# Substitutions in a minibinder against a Spizellomyces copper-binding protein

The target is a four-helix bundle copper-binding protein from Spizellomyces.

Target sequence: MMDAKFRMKHSNSLAQCMLTCEECANRAIEENMDCYGHCKACAELCNVTMRLMSVNSMHAGETAAICAKACDHCAEMCASHKTDHCQTCAQSCREASAACRDIQAAYEKMGKK

Starting binder sequence: MKTDEEVEEEILEEVKEALRRLSEEERAADSPEKRREVWRKEAAVFLRFAERFLELLREVRKRR

In silico complex, binder last:
Amino acid sequence: MMDAKFRMKHSNSLAQCMLTCEECANRAIEENMDCYGHCKACAELCNVTMRLMSVNSMHAGETAAICAKACDHCAEMCASHKTDHCQTCAQSCREASAACRDIQAAYEKMGKK
Amino acid sequence: MKTDEEVEEEILEEVKEALRRLSEEERAADSPEKRREVWRKEAAVFLRFAERFLELLREVRKRR
């Protein structure tokens, strides 16, 4: 069910992931380019997904599926680092991935019986 | 002139094709190092996709 409460809950998860990924990317500039790229991609896709969902775009479901994959990869890359900010980012990405999959499923129900 | 919705759909189709090809590379990867290389390529595709969409959304607002 895609009501305002659903959109707010999942947007909050995506917003938190976006912020932690930006912090992780800024700190990873000096550490590892592969980690940086994953964090930037995840943060930007969380942003796009939130914007598309807020206007009920027909593309929000497919974008959420792409975002979930990016979040899964970012979570795995960040989890391999023992610093607190990487561990925090990894957890936020796992939560965002779950939110993205819920969004994808909700849009599939609206487009299918 | 294409509508915003048509441009969005074209961007999505390009990204989906690129990800499909990388998924084939991922299935062919026989080591963690090769898999991480595929994921690095995927991250670049994800970022380009996000940048294109955000740019489009900014251009739509500017036309208001």
């Amino acid at each position: 069910m895609m009501d305002a409460k659903f959109r707010m809950k999942h947007s909050n998860s995506l917003a938190q992931c976006m912020l932690t990924c930006e912090e992780c990317a800024n700190r990873a500039i000096e550490e590892n380019m592969d980690c940086y790229g994953h964090c930037k991609a995840c943060a930007e896709l969380c942003n796009v997904t939130m914007r598309l969902m807020s206007v009920n775009s027909m593309h929000a479901g497919e974008t959420a599926a792409i975002c979930a994959k990016a979040c899964d990869h970012c979570a795995e890359m960040c989890a391999s680092h023992k610093t607190d900010h990487c561990q925090t980012c990894a957890q936020s990405c796992r939560e965002a991935s779950a939110a993205c999959r819920d969004i994808q499923a909700a849009y599939e129900k609206m487009g299918k019986k | 002139m294409k509508t915003d919705e048509e441009v969005e759909e074209e961007i999505l189709e390009e990204v989906k094709e690129a990800l499909r090809r990388l998924s084939e590379e991922e299935r062919a990867a026989d080591s963690p190092e090769k898999r991480r290389e595929v994921w690095r390529k995927e991250a670049a595709v994800f970022l380009r996709f996000a940048e294109r969409f955000l740019e489009l959304l900014r251009e739509v607002r500017k036309r208001r």

All structures and effects on binding here are computed predictions, and none has been checked by experiment.

1. F46R ranks far lower than the starting binder, which remains the parent, the best design so far and the basis for the next mutant. Binder F46, in helix 2, lies against target A41, L45, I66, K69 and A70, a largely nonpolar patch that suits an aromatic ring. With arginine there, the binder cannot be placed reliably on the target. The likely problem is the cost of taking a charged group out of water and putting it among hydrocarbon side chains, next to a lysine.

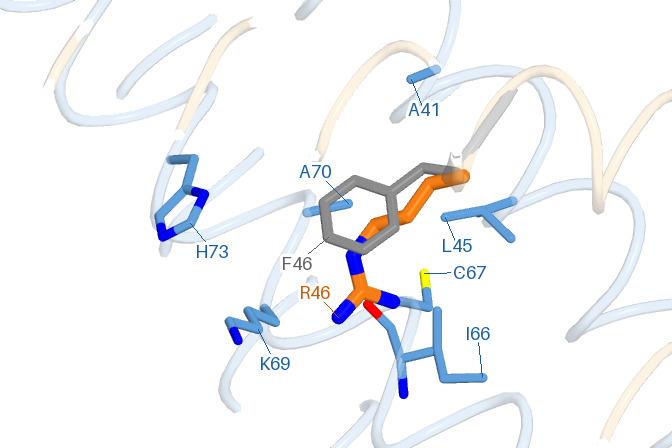
F46R overlaid on the parent's pose, with the old side chain in gray, the new one in orange and target residues including A41, L45, I66, K69 and A70 in blue. These views use one predicted model apiece and draw its polar contacts as dashes; only those that persist from model to model count as bonds in the text.

2. With E8D, the design ranks lower than the parent. Binder E8, in helix 1, both rests against target H59 and hydrogen bonds to it. Aspartate keeps the contact but loses the hydrogen bond, and a new contact between binder L54 and target R51 does not compensate. Since the charge is unchanged, the issue is probably reach: aspartate is one methylene shorter.

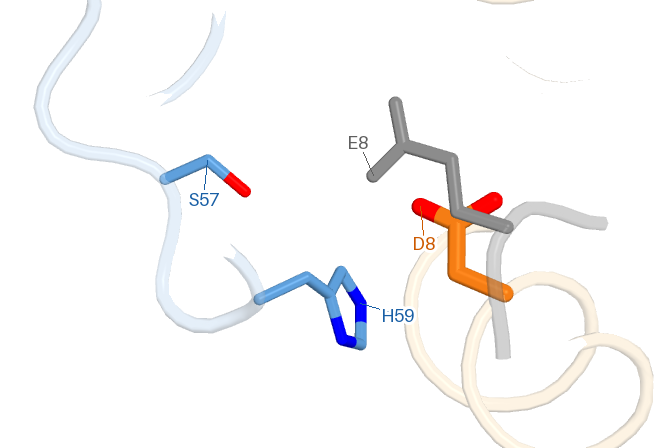
E8D beside target S57 and H59.

3. R58D leaves the ranking about where it was, and is not kept. Binder R58, in helix 2, has no lasting contact with the target. The aspartate only brushes target R51, while binder L54 also comes up against that arginine. An acid near a positive residue looks attractive, but such a glancing approach apparently contributes little.

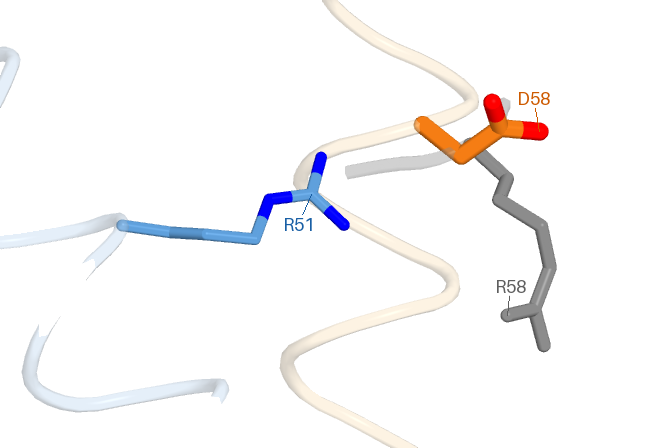
R58D near target R51.

4. The W39E mutant ranks far lower. In the parent, W39 in helix 2 spreads its indole over target H73, E76 and M77, whereas the mutant has no dependable binding arrangement. Glutamate cannot supply that broad, flat surface, and it would bring a negative charge close to target E76. Both effects plausibly matter.

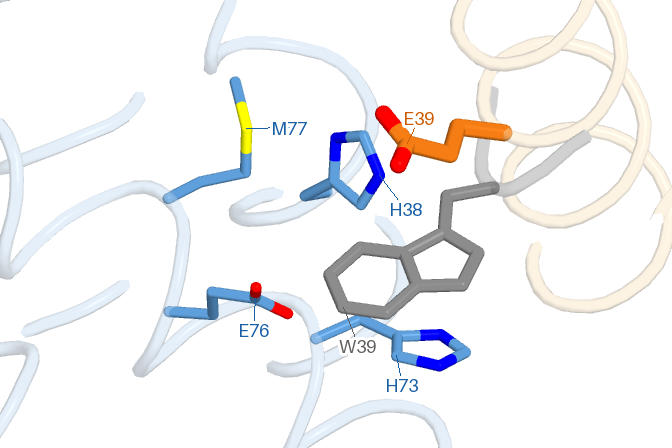
W39E with target H38, H73, E76 and M77.

5. F53M ranks higher and becomes the parent. Methionine at this helix 2 position meets the same hydrophobic target residues as phenylalanine, V48 and L52, and over in helix 1, binder E8 gains a hydrogen bond to target S57. A flexible side chain may fit this aliphatic surface better than a rigid ring and let the binder settle, although the unchanged local partners leave the cause uncertain.

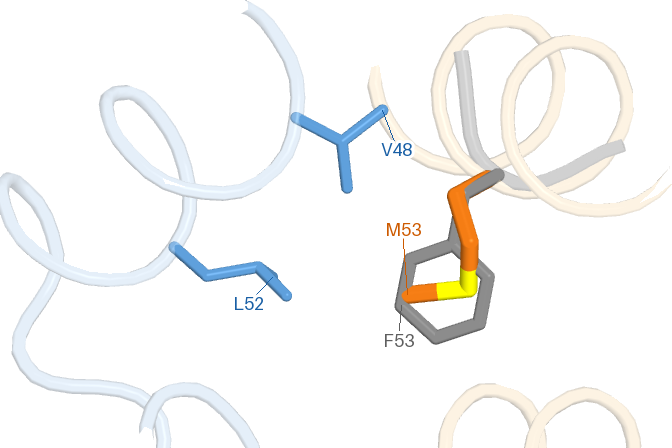
F53M against target V48 and L52.

6. R36H moves the design higher in the ranking, so it is carried forward along with F53M. Binder R36, in helix 2, only grazes target M77. Histidine makes fuller contact with that methionine and hydrogen bonds to target E76. Its compact ring seems well suited to a spot where nonpolar and acidic side chains sit together, since it offers both a flat face and a hydrogen bond donor.

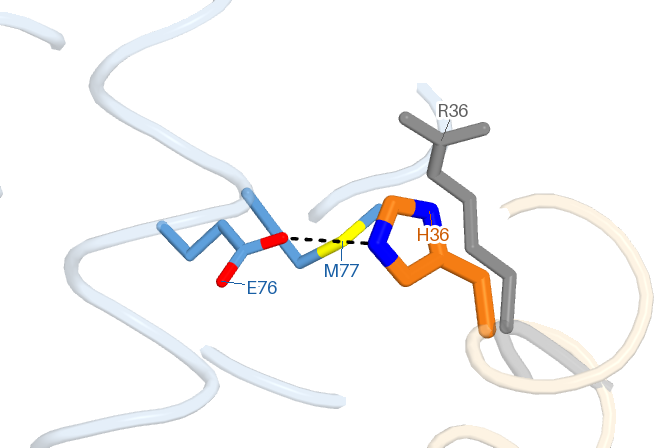
R36H next to target E76 and M77.

7. V15E+W39Y+F46L ranks far lower, and the modeled complex is too uncertain to assign new contacts. In the parent, V15 in helix 1 sits at the fringe of target I66, W39 covers and hydrogen bonds to target H73, and F46 fills the patch around target L45 and I66. The mutant puts a charge beside that patch while shrinking both aromatic residues. Any of these substitutions could be responsible.

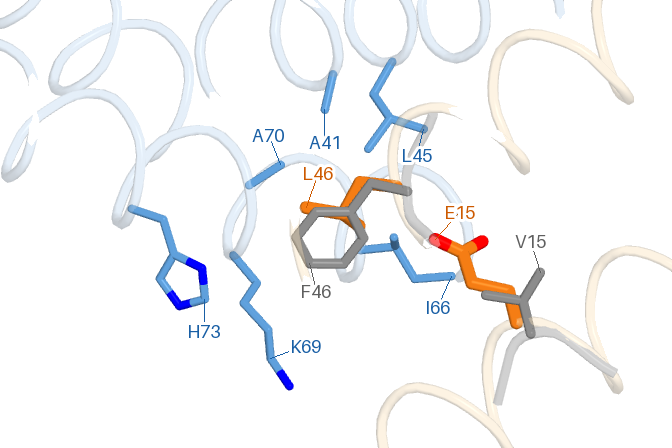
F46L and V15E overlaid on the parent's pose, with target A41, L45, I66, K69, A70 and H73.

8. The combination E9R+L47I+A50G ranks lower. In helix 1, binder E9 hydrogen bonds to target H59 but lies near the like charge of target E62, and arginine trades that arrangement for a salt bridge with E62. In helix 2, L47I shifts contact from target A41 and E44 to K40 and A41, while A50G loosens the fit against target E44 and L45. Binder E13 also ends up near target E62. These costs may outweigh the salt bridge, but they cannot be separated.

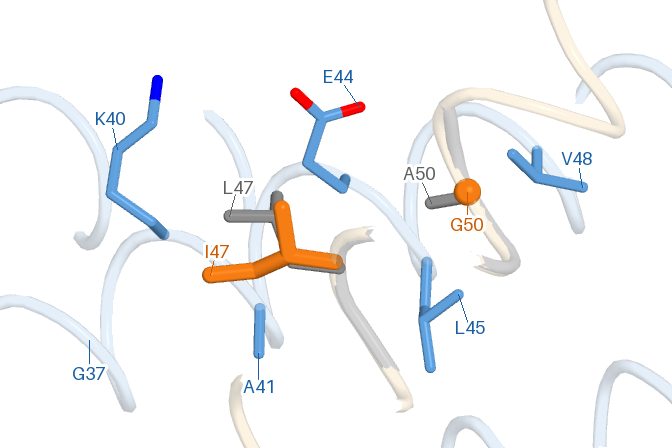
L47I and A50G facing target K40, A41, E44, L45 and V48.

9. K34E ranks about level with the parent and is not adopted. Neither lysine nor glutamate at this helix 2 position engages the target consistently, which probably explains why a full charge reversal is tolerated. Binder A50 loses its contact with target L45, at no evident cost.

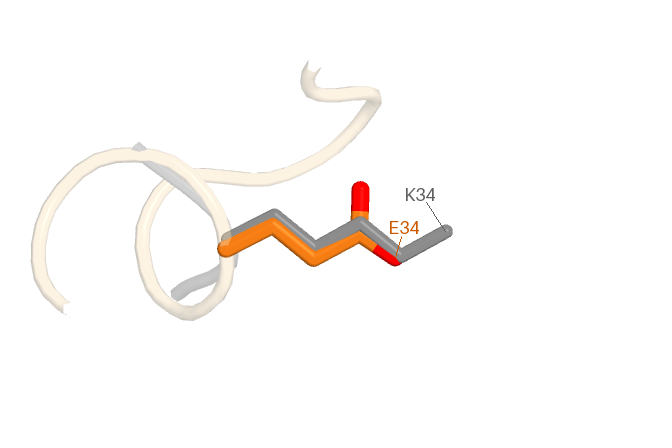
K34E, with no target residue close enough to draw.

10. E5D+H36Q+A50S comes out lower than the parent. In helix 1, binder D5 makes firmer contact with target M58 than E5 does. Binder Q36 stays against target M77 but lacks histidine's hydrogen bond to target E76, and the more polar binder S50 keeps target E44 while losing L45. The hydrogen bond to target H73 also passes from binder W39 to E42. The losses along helix 2 are a reasonable explanation, though no substitution is isolated.

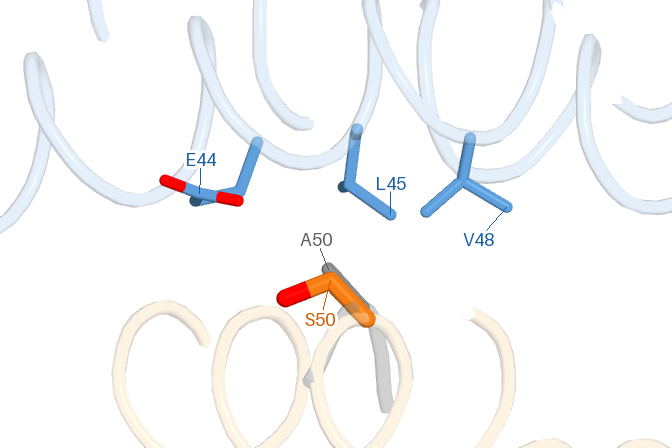
A50S with target E44, L45 and V48.

11. F46R, now on the parent carrying F53M+R36H, ranks far lower again. Binder F46 still occupies the patch formed by target A41, L45, I66, K69 and A70, and arginine again leaves the binder without a trustworthy placement. The gains elsewhere on helix 2 apparently cannot offset a charge in the middle of the interface.

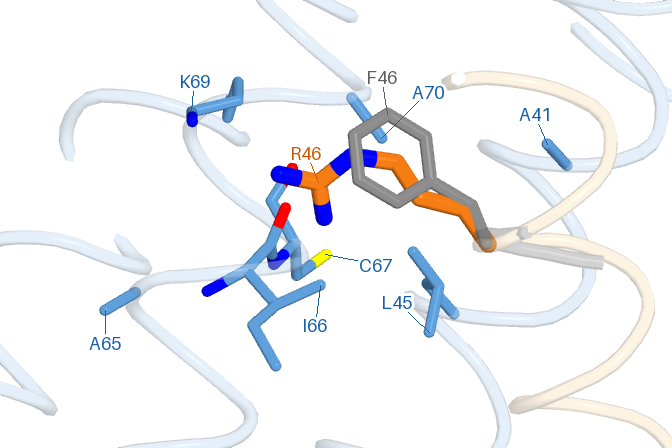
F46R overlaid on the parent's pose, among target A41, L45, I66, K69 and A70.

12. With A50I, the ranking falls far lower. Binder A50, one helical turn from F46, tucks its methyl group against target E44 and L45. The isoleucine mutant yields no convincing complex, so its contacts are unknown. Most likely the helices run too close here for a large branched side chain, even a hydrophobic one.

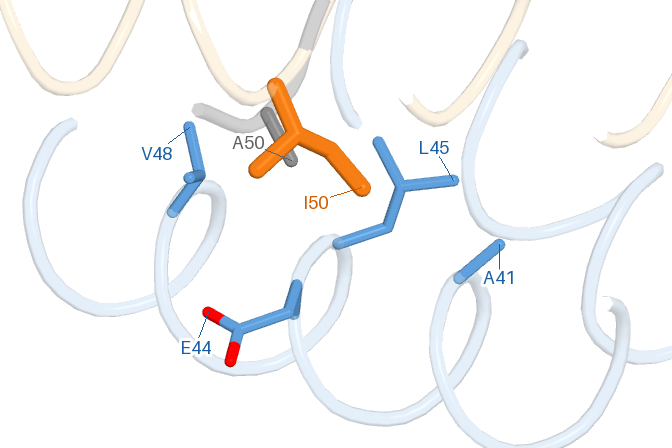
A50I with target A41, E44, L45 and V48.

13. E8W+M53A+L54V ranks lower. Binder W8 lies against target L52 and H59 but gives up glutamate's hydrogen bonds to target S57 and H59. Binder A53 reaches target V48 but no longer L52, and binder V54 only skims target V48 and R51. Contacts shift elsewhere too: binder E5 and E42 gain hydrogen bonds to target H59 and H73 respectively, while binder L12 loses target H59 and binder H36 loses target E76 and M77. The added ring seemingly cannot make up for the combined losses.

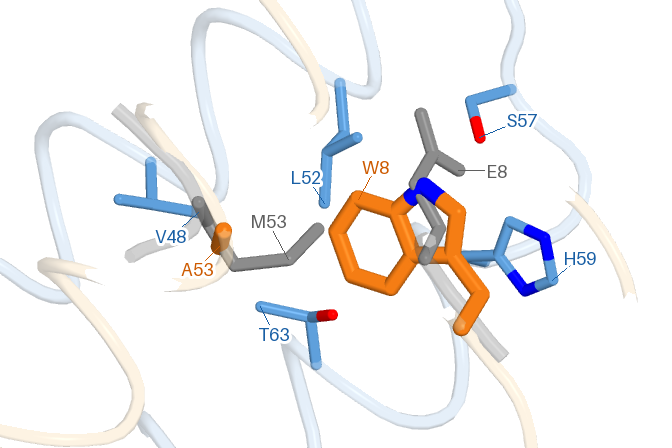
E8W and M53A around target V48, L52, S57, H59 and T63.

14. R35H places lower than the parent. Binder R35, in helix 2, forms a salt bridge with target E76, whereas histidine, shorter and mostly uncharged, finds no stable partner. The hydrogen bonds from binder H36 to target E76 and from binder W39 to target H73 also disappear, with binder E42 taking over the latter. This suggests that the salt bridge helps hold its neighbors in position.

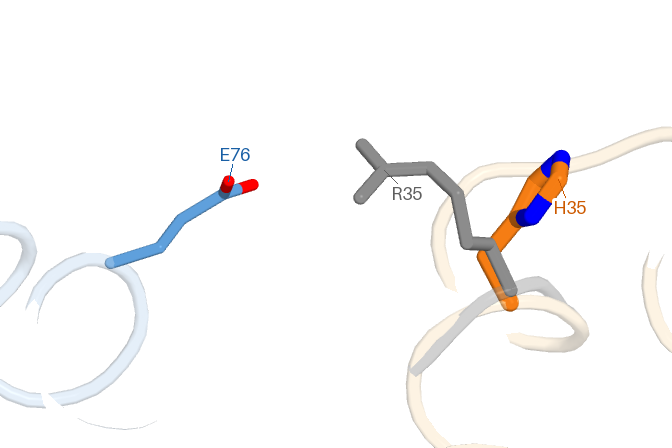
R35H near target E76.

15. The A50V mutant ranks lower. Valine keeps alanine's contacts with target E44 and L45 and adds target V48, but binder A43 loses touch with target H38. The extra bulk may wedge helix 2 away from the target, which would fit the larger drop with isoleucine. Touching more of the target locally does not guarantee better predicted binding.

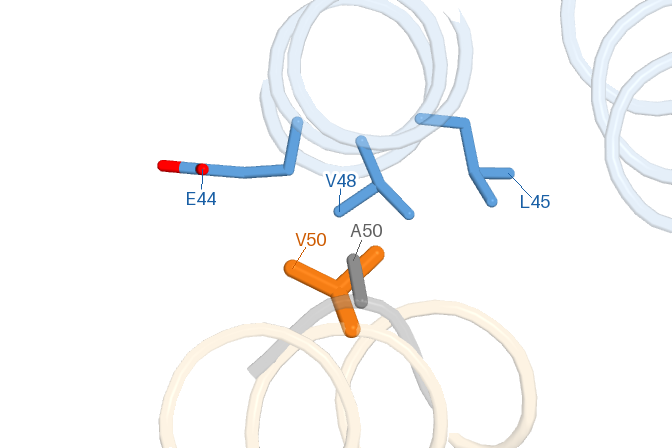
A50V against target E44, L45 and V48.

16. E9F+F46I+A50G ranks about the same, so the parent stays. Binder I46 retains target A41, L45, I66 and A70, though not K69, binder F9 leans on target H59, and binder G50 makes only faint contact. Binder L54 picks up target E44 and N47, while hydrogen bonds to target H59, H73 and E76 are lost. Gains and losses may cancel. At least in this combination, binder position 46 accepts a hydrophobic residue that is not aromatic.

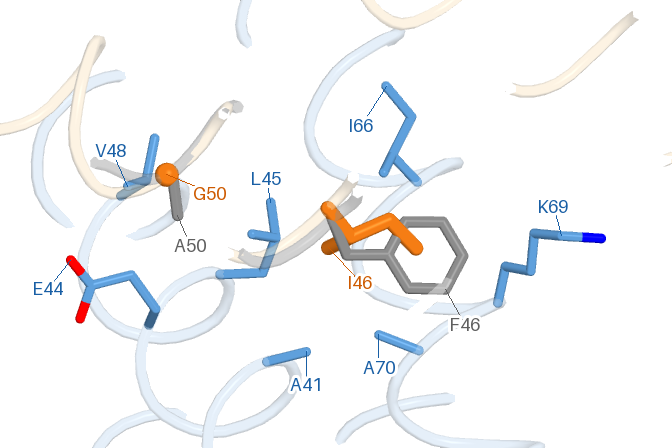
F46I and A50G with target residues including A41, E44, L45, I66 and A70.

17. A50N ranks far lower than the parent. Asparagine touches target E44 and L45 as alanine does, reaches target V48 and even hydrogen bonds to the backbone of target A41. However, binder F46 loses target K69, binder F49 loses target I66, and target H73 switches its hydrogen bond from binder W39 to E42. Fitting a larger, polar group into this tight spot appears to disturb the aromatic contacts nearby.

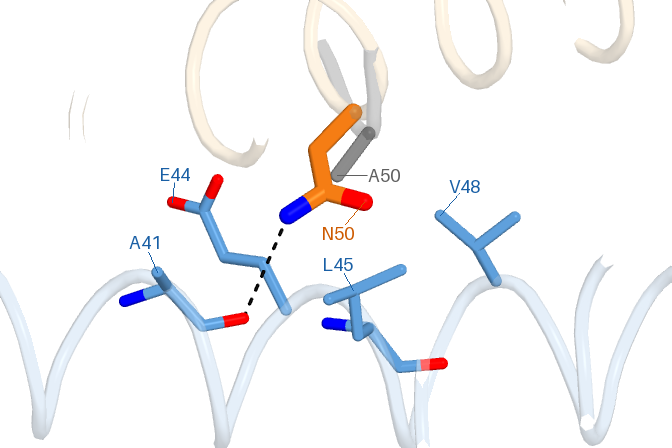
A50N beside target A41, E44, L45 and V48.

18. W39D sends the design far lower in the ranking. Tryptophan's contacts with target H73, E76 and M77 give way to a backbone hydrogen bond with target H38. Binder R35 and H36 lose their bonds to target E76, and even binder L19, in helix 1, loses target I66. New contacts from binder E42 and A43 do not rescue it. As with glutamate, an acid seems a poor replacement for the ring that supports this end of the interface.

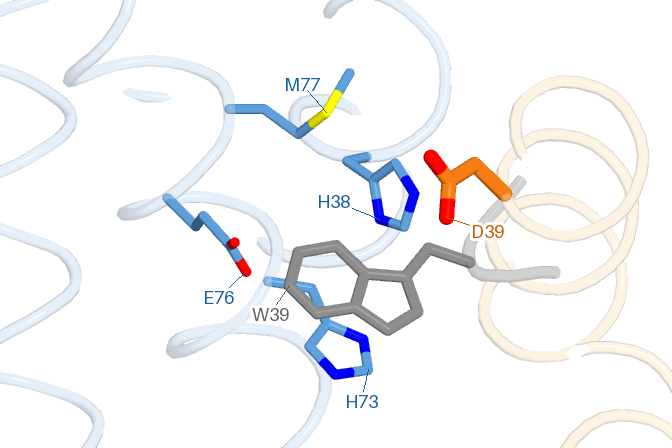
W39D with target H38, H73, E76 and M77.

19. L54R+L56Y+R58D ranks higher, and all three helix 2 substitutions are kept. Binder D58 forms a salt bridge with target R51, where R58 has no regular partner. Binder R54 exchanges leucine's contact with target V48 for light touches on target E44, V48 and R51, position 56 stays off the interface, and binder A43 loses target H38. The salt bridge is a tempting explanation, but R58D alone makes little difference on the starting binder, so any benefit may depend on its companions or on the earlier substitutions.

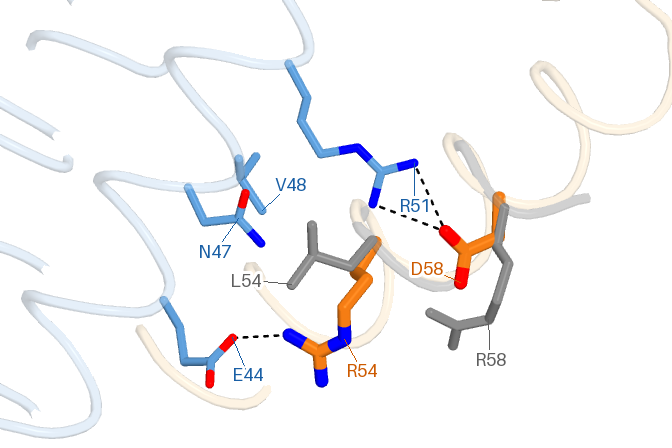
L54R and R58D facing target E44, N47, V48 and R51.

The best design overall is F53M+R36H+L54R+L56Y+R58D, which ranks far higher than the starting binder and has a confidently predicted interface.

Final binder sequence: MKTDEEVEEEILEEVKEALRRLSEEERAADSPEKRHEVWRKEAAVFLRFAERMREYLDEVRKRR

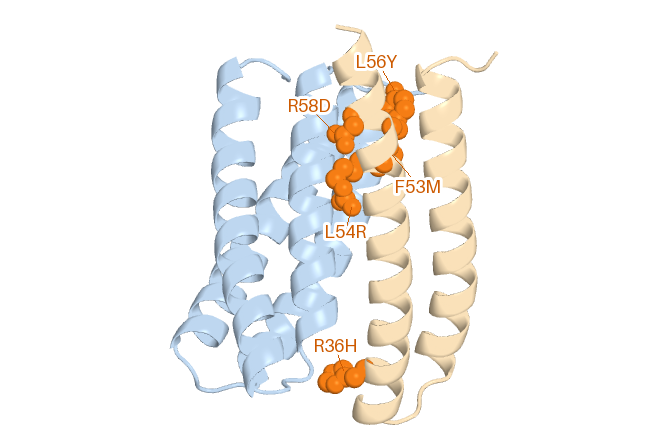
The whole final complex, with the target in pale blue, the binder in pale orange and the side chains that differ from the start as orange spheres.

Against this target, the predictions favor a hydrophobic stripe along binder helix 2, with each side chain sized to its site. Position 46 needs a substantial nonpolar residue for the patch around target L45 and I66, supported by binder F49 and, from helix 1, L19. Phenylalanine serves well, and isoleucine is tolerated in one combination. Position 39 favors tryptophan over target H73, E76 and M77, position 50 favors alanine, and position 53 does better with methionine than phenylalanine against target V48 and L52.

Around that stripe, the predictions favor polar residues that can reach their partners: binder R35 and H36 for target E76, and binder E8 for target S57 and H59. The best design also pairs binder K16, E42 and D58 with target E62, K69 and R51 respectively, although K16 and E42 are never varied and D58 ranks higher only as part of a group.

The substitutions to avoid, according to the predictions, are arginine at binder position 46, acids at 39, bulkier residues at 50, and shorter side chains that break the polar contacts at 8 and 35. A new contact is best judged together with whatever it displaces elsewhere in the interface.